# Reading the interface of a minibinder for a DUF1492 protein

The target is a DUF1492 domain-containing protein from Eubacteriales, possibly a single domain of it: MTKSDLEQLTLLNSEISRDLERLQELYALLTGCTSSISGLPHIGLLRGSDRTDKFVSMIDVLEQQIKERVLDSAALYIQIWSYINTIHDPLVRQIIALRYIDGLPWQQVANNIGGGISADHARILLNRYLAANAG

The starting binder has 77 residues: NEEDEEEEEEEREIAFEVFLTLVRILKRILEENDENSELLEKLEEIMEKLEENGGDSVSLSDGMEEMIAVLLELKEQ

Predicted starting complex, target first:
Amino acid sequence: MTKSDLEQLTLLNSEISRDLERLQELYALLTGCTSSISGLPHIGLLRGSDRTDKFVSMIDVLEQQIKERVLDSAALYIQIWSYINTIHDPLVRQIIALRYIDGLPWQQVANNIGGGISADHARILLNRYLAANAG
Amino acid sequence: NEEDEEEEEEEREIAFEVFLTLVRILKRILEENDENSELLEKLEEIMEKLEENGGDSVSLSDGMEEMIAVLLELKEQ
């Protein structure tokens, strides 16, 4: 497993996050009217059927895309988890889990490991391990 | 130079959001099939832990381990 393989998860998660934002935007458009403080009584009265059907269709397509991408993300997590379990060095296992499973910034990875390790040291140690063990 | 710590912190929040979405999708799938209440209880426990911690650093590795167990059980069915 390479560093590029580990970073594919980050890229896919960013795509999913953007899709979730788009979904929230579509739901806001579907509920239509400006949300007043109460909002509810006016919503129940008017859903123009043709316009609502189009937004519902767009939402259905996006929800299916999100489902597929989230399941792809789950597959990447399983691959990374399986890879970690093959590693004999417990420090390397901790670094990968904290950085790529938990998503912690490198400074927080170093803080969790302790022992005075710096963020740069943790990153360099992992980069060297991955380069030496790519084959 | 590495990217800012703000960008790295955003990556954590995104990972948490995606993981929570995955749990919701799996729960919905199991509810639609109306079959596996033991797995549904496990998914509800995972979701409670994630929501209680609010994206704190403690929970994703533990939640992922439990999620992998759920996914493997589903694959056997």

The binder's first and third helices face a mostly helical site. It includes the target's N13 and S17, a largely hydrophobic stretch from V70 to W81, and D102 with the loop that follows. All structures and binding changes here come from computation, not from experiment. Each mutant is made from the running best, initially the starting binder, and compared with it.

## 1. What do A15S and S61P do together?

The mutant greatly underperforms in silico and cannot be placed reliably on the target. A15, in helix 1, grazed target N13 and Y77, while S61, in helix 3, hydrogen-bonded to target D102 through backbone and side chain. Proline lacks both donors, a plausible cause, though A15S may contribute.

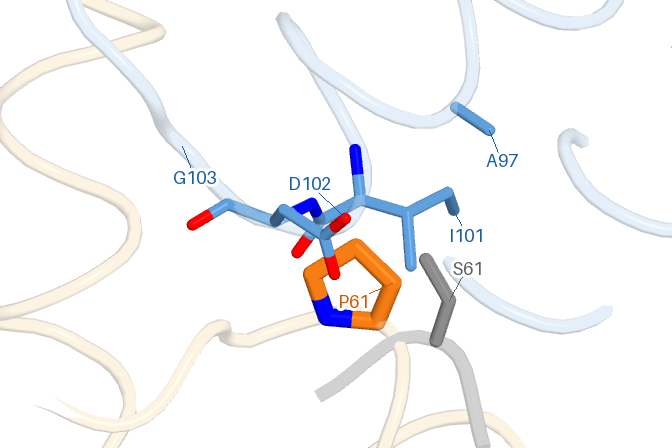
S61P overlaid on the earlier pose near target I101 and D102, with the old side chain gray, the new one orange and target residues blue. Only one of the repeated predictions is pictured each time, with dashes for its possible hydrogen bonds; the text counts only contacts that most of the models share.

## 2. How does S59R fare?

This edit is predicted to be helpful and gives a new running best. The serine, in the loop before helix 3, had no lasting partner. Arginine reaches target L98 and D102 and hydrogen-bonds to target N112, probably helped by its length and a positive charge suited to the nearby aspartate.

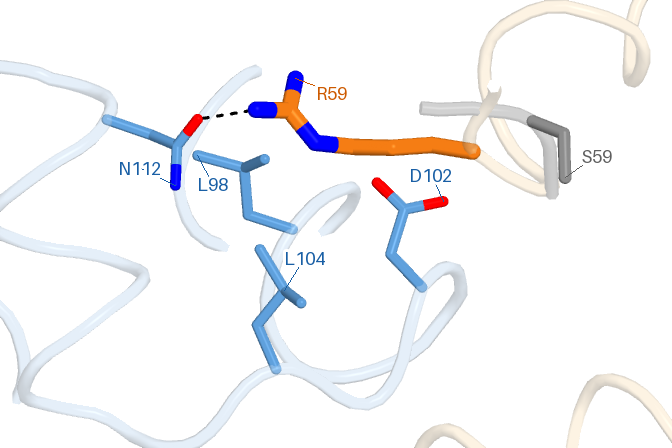
S59R with target L98, D102, L104 and N112.

## 3. What happens with E5W and I14G?

The pair underperforms in silico. In helix 1, tryptophan finds target R123 where E5 had no partner, but glycine gives up I14's contacts with target N13 and S17. The pose shifts, and binder E8 leaves target P105 and W106. Either edit could be responsible.

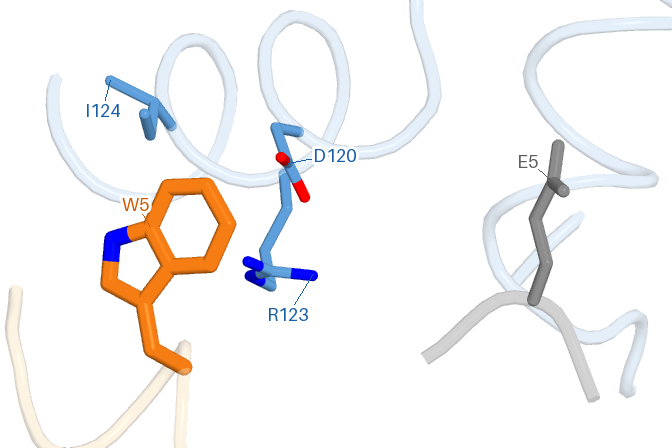
E5W near target D120, R123 and I124, with the old binder overlaid on the new pose.

## 4. What does M67W do?

It is predicted to be harmless, with no clear gain, and is not kept. Neither side chain at this helix 3 position holds a target contact, so the larger ring apparently adds nothing.

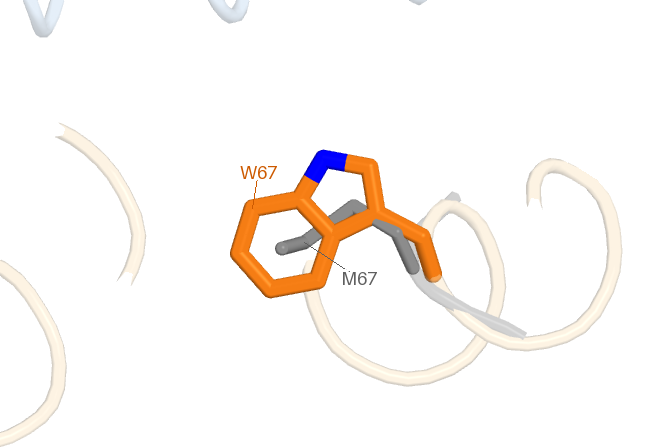
M67W, with no target residue close enough to show.

## 5. How do E2D, E11Q and I25L fare together?

The mutant outperforms in silico and becomes the running best. All three sit in helix 1, where position 2 stays clear of the target. Q11 gives up a salt bridge to target R99 and only brushes the surface. L25 keeps isoleucine's contacts with target K67 and V70 and adds target L71. Better hydrophobic fit may explain the gain, but no edit is isolated.

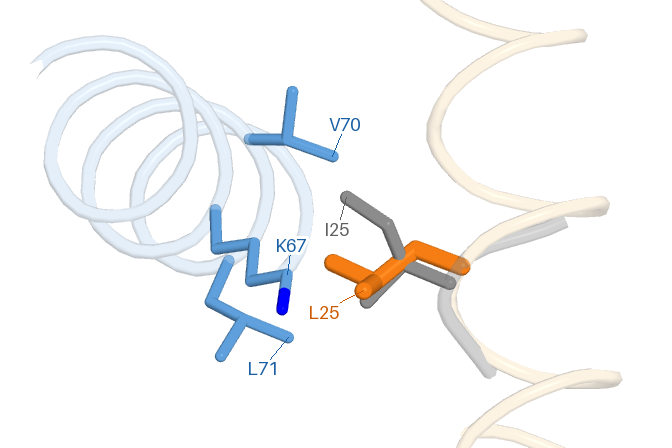
I25L with target K67, V70 and L71.

## 6. What comes of E5L and I68V?

Predicted binding is about unchanged, so the running best stays. Position 5 in helix 1 remains unengaged. In helix 3, valine rests against target I78 and W81 as isoleucine did, suggesting that a slightly smaller hydrophobic residue suffices.

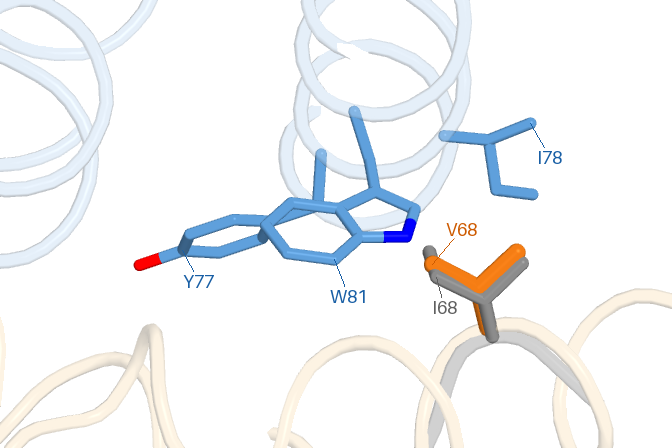
I68V with target Y77, I78 and W81.

## 7. What is the effect of E6V?

The edit is neutral in silico and is left behind. Neither glutamate nor valine engages the target from this early part of helix 1.

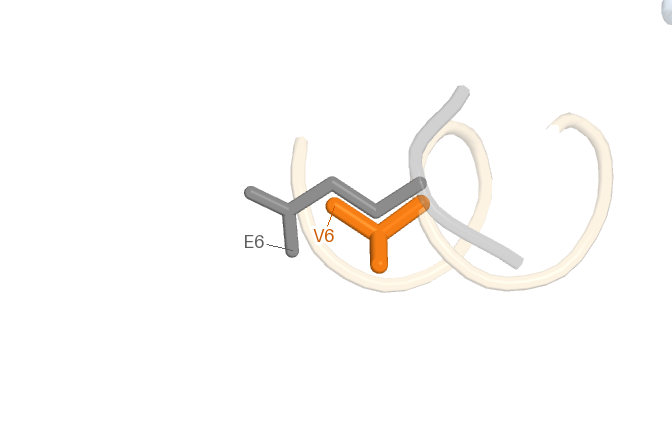
E6V, with no target residue near enough to draw.

## 8. What do R59M and L60A do together?

They are predicted to be very harmful. In the loop, methionine still touches target D102 but loses arginine's hold on target L98 and N112. A60, in helix 3, keeps its backbone bond to target D102 and meets target A97, yet neighboring S61 loses its hydrogen bonds. Disruption of this polar cluster is a likely cause, though the edits cannot be separated.

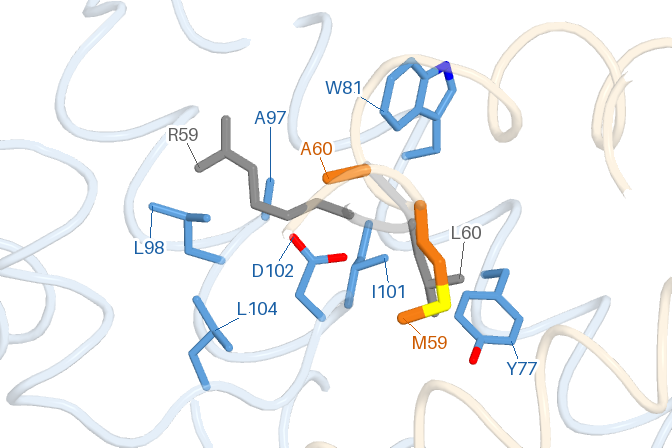
R59M and L60A near target A97, L98, I101 and D102.

## 9. How do E17F and S61M fare?

This mutant underperforms by a wide margin in silico. F17, in helix 1, still touches target L20 but loses glutamate's hydrogen bond to target S17. M61, in helix 3, retains only the backbone bond to target D102. Binder R59 gains a salt bridge there but releases target N112. The added hydrophobic bulk apparently cannot replace the hydrogen bonds.

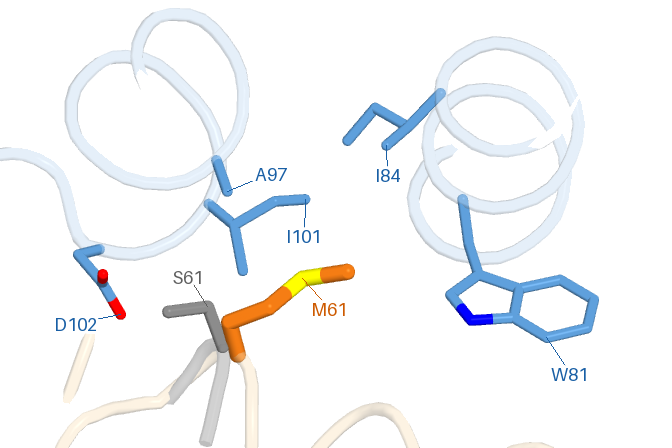
S61M with target W81, A97, I101 and D102.

## 10. What happens with E9R and L26N?

The prediction is that they do great harm. These helix 1 positions lose only glancing contacts, with target P105 and L71 respectively, and the binder's own L71 leaves target A74. Such small changes do not explain so large a drop.

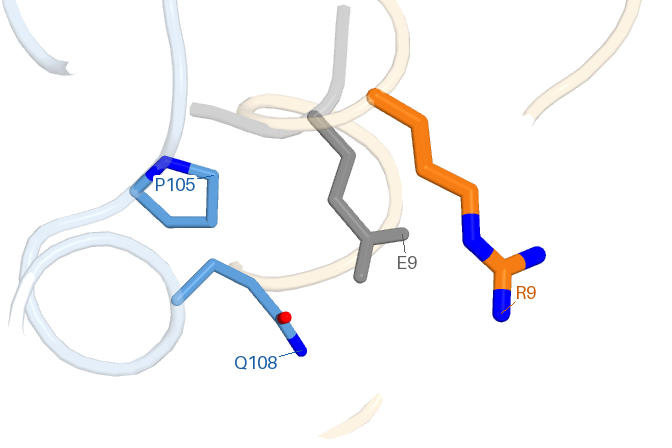
E9R near target P105 and Q108.

## 11. What comes of E8D, F19I and I68R?

The mutant falls far behind in silico. In helix 1, D8 keeps the salt bridge to target R99, and I19 still meets target Y77. R68, in helix 3, stays against target W81 but loses target I78, while binder R59 loses its bond to target N112. A charge on the hydrophobic patch is a plausible culprit, though it is not tested alone.

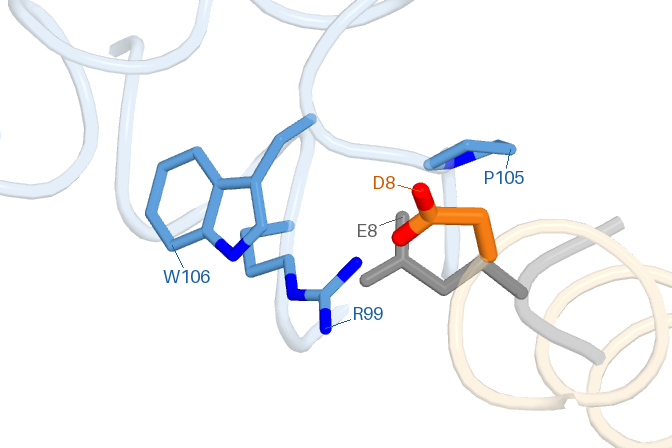
E8D with target R99, P105 and W106.

## 12. What does L22I do?

It is predicted to be harmful. This helix 1 residue keeps target V70 and A74 and adds target S73 and Y77, so lost contacts are not the explanation. Isoleucine branches close to the backbone and may suit the helix or the available space less well.

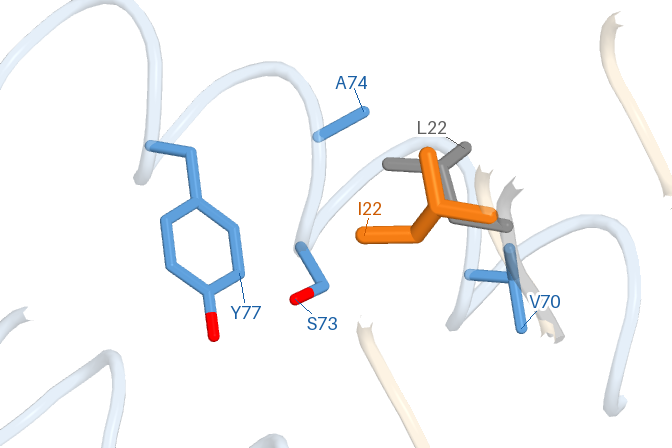
L22I with target V70, S73, A74 and Y77.

## 13. How do A15K, V18Y and L72V fare together?

The mutant underperforms severely in silico, with no dependable pose. In helix 1, A15 lay lightly against target N13, Y77, I101 and D102, and V18 met target N13 and I16. Larger residues may crowd these spots. L72V also shortens a helix 3 side chain that reached target I78.

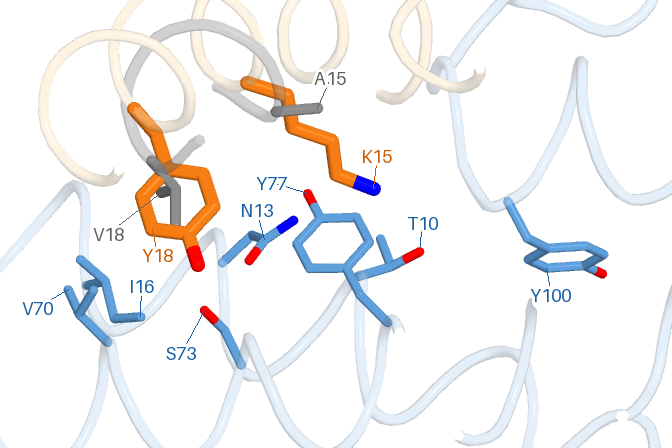
V18Y and A15K overlaid on the earlier pose near target N13, I16 and Y77.

## 14. What is the effect of R12L and L25D?

These helix 1 edits are predicted to be very harmful, and the binder's placement becomes uncertain. R12 lay against target L104 and formed a backbone hydrogen bond with target G103. L25 covered target K67, V70 and L71, a largely nonpolar surface that probably suits aspartate poorly. Either edit could matter.

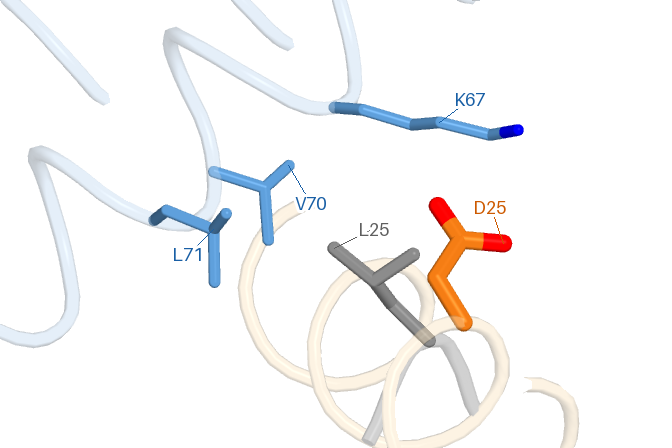
L25D overlaid on the earlier pose beside target K67, V70 and L71.

## 15. What does M67W do on the current running best?

Once more it makes no clear difference in silico and is not kept. Contacts shift a little elsewhere, but this helix 3 position still has no steady target partner.

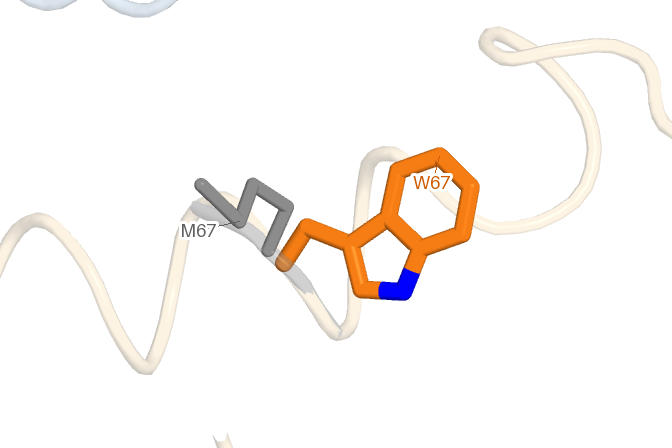
M67W, with no target residue within drawing range.

## 16. How does L71N fare?

The mutant underperforms in silico. In helix 3, leucine touched target A74 and I78, whereas asparagine keeps only the latter. Binder R12 also loses its backbone bond to target G103. A polar amide probably covers this hydrophobic surface less well.

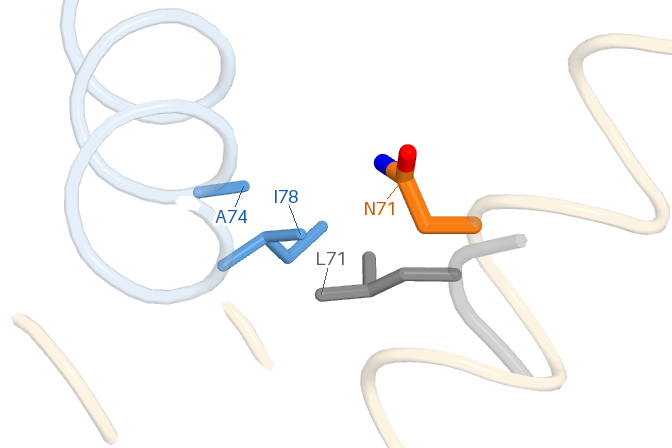
L71N with target A74 and I78.

## 17. What happens with Q11Y, A15L and L25G?

Together these helix 1 edits are predicted to be highly harmful, leaving no trustworthy pose. Tyrosine adds bulk where Q11 skimmed target T10, S14 and G103, and leucine may crowd alanine's place near target N13 and Y77. Glycine removes the side chain that covered target V70 and L71. Their separate effects are unknown.

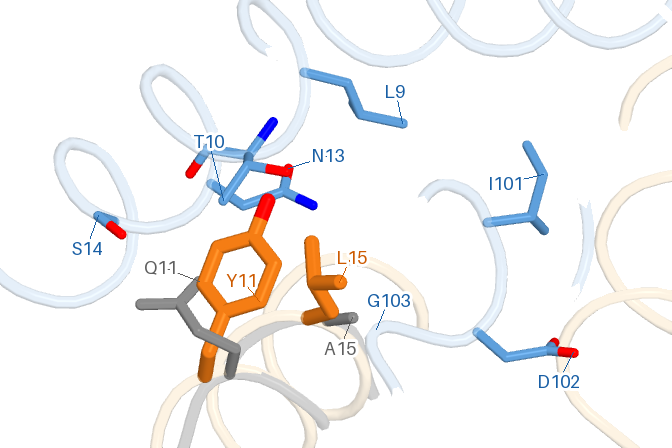
Q11Y and A15L overlaid on the earlier pose near target T10, N13 and D102.

## 18. What does L72V do alone?

It underperforms sharply in silico. Leucine reached target I78 from helix 3, but valine holds no target contact, suggesting that length matters here. This edit could therefore account for much of the drop in mutant 13.

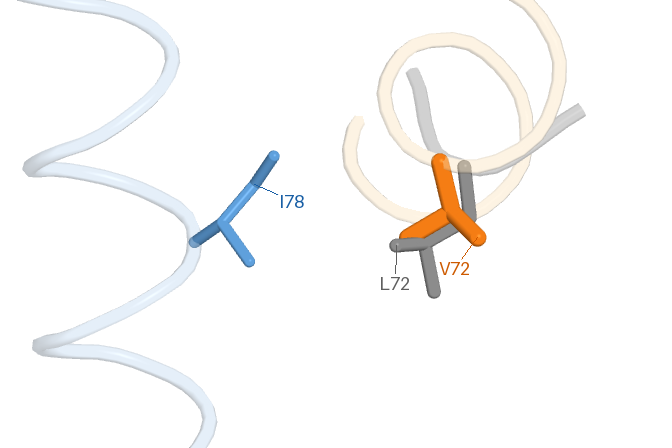
L72V beside target I78.

## 19. What comes of I14Q and V18T?

The pair is predicted to be helpful and is carried forward. In helix 1, Q14 keeps target N13 and S17 and adds target S14. T18, similar in size to valine, keeps target N13 and I16 and gains a hydrogen bond to that asparagine. Polar side chains seem to suit this polar face, though neither edit is tested alone.

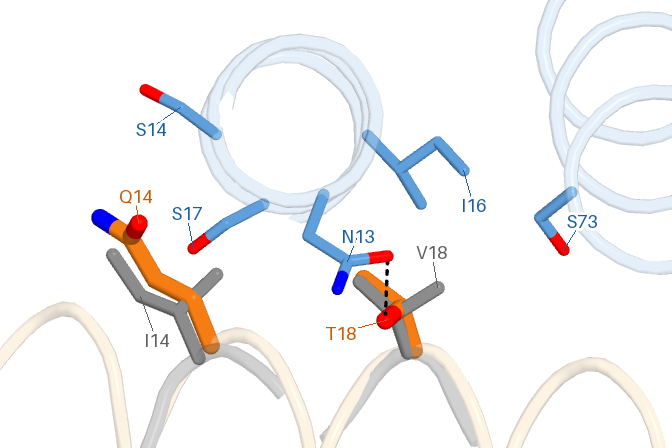
V18T and I14Q with target N13, S14, I16 and S17.

## The resulting design

Mutant 19 is the overall best, carrying E2D, E11Q, I14Q, V18T, I25L and S59R. It far outperforms the starting binder in silico, with a confidently predicted interface.

Its sequence is: NDEDEEEEEEQREQAFETFLTLVRLLKRILEENDENSELLEKLEEIMEKLEENGGDSVRLSDGMEEMIAVLLELKEQ

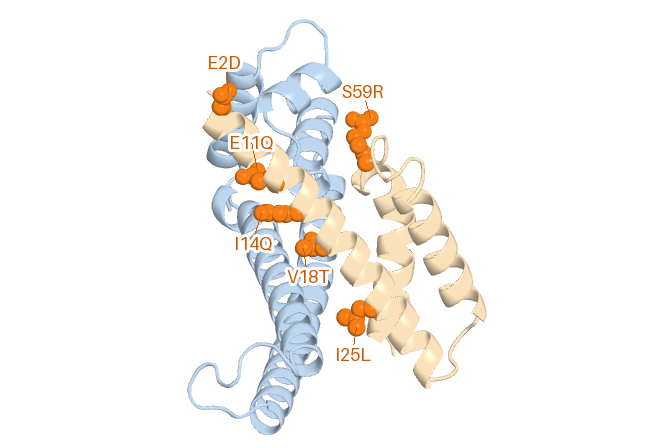
The final complex, with the target pale blue, the binder pale orange and side chains that differ from the start as orange spheres.

## What this target wants

The predictions favor hydrophobic cover from target V70 to W81. That means leucine at binder positions 22, 25, 71 and 72, isoleucine or valine at 68, and F19 and M64 against target Y77.

Around target D102, they favor a long, positive arginine at binder position 59 and a hydrogen-bonding serine at 61. Along target N13 to S17, the preferred set is polar: binder Q14, E17 and T18. Binder E8 and R12 hold the loop from target G103 to P105. Alanine is the cautious choice at 15, since every mutant changing it loses a reliable pose, although always alongside other edits.

The predictions argue against replacing binder L22 with isoleucine, L71 with asparagine or L72 with valine. Less directly, they discourage charges on the hydrophobic patch, glycine at contact positions and loss of the hydrogen bonds around target D102. Edits at binder positions 6 and 67, which lack target partners, bring no predicted gain.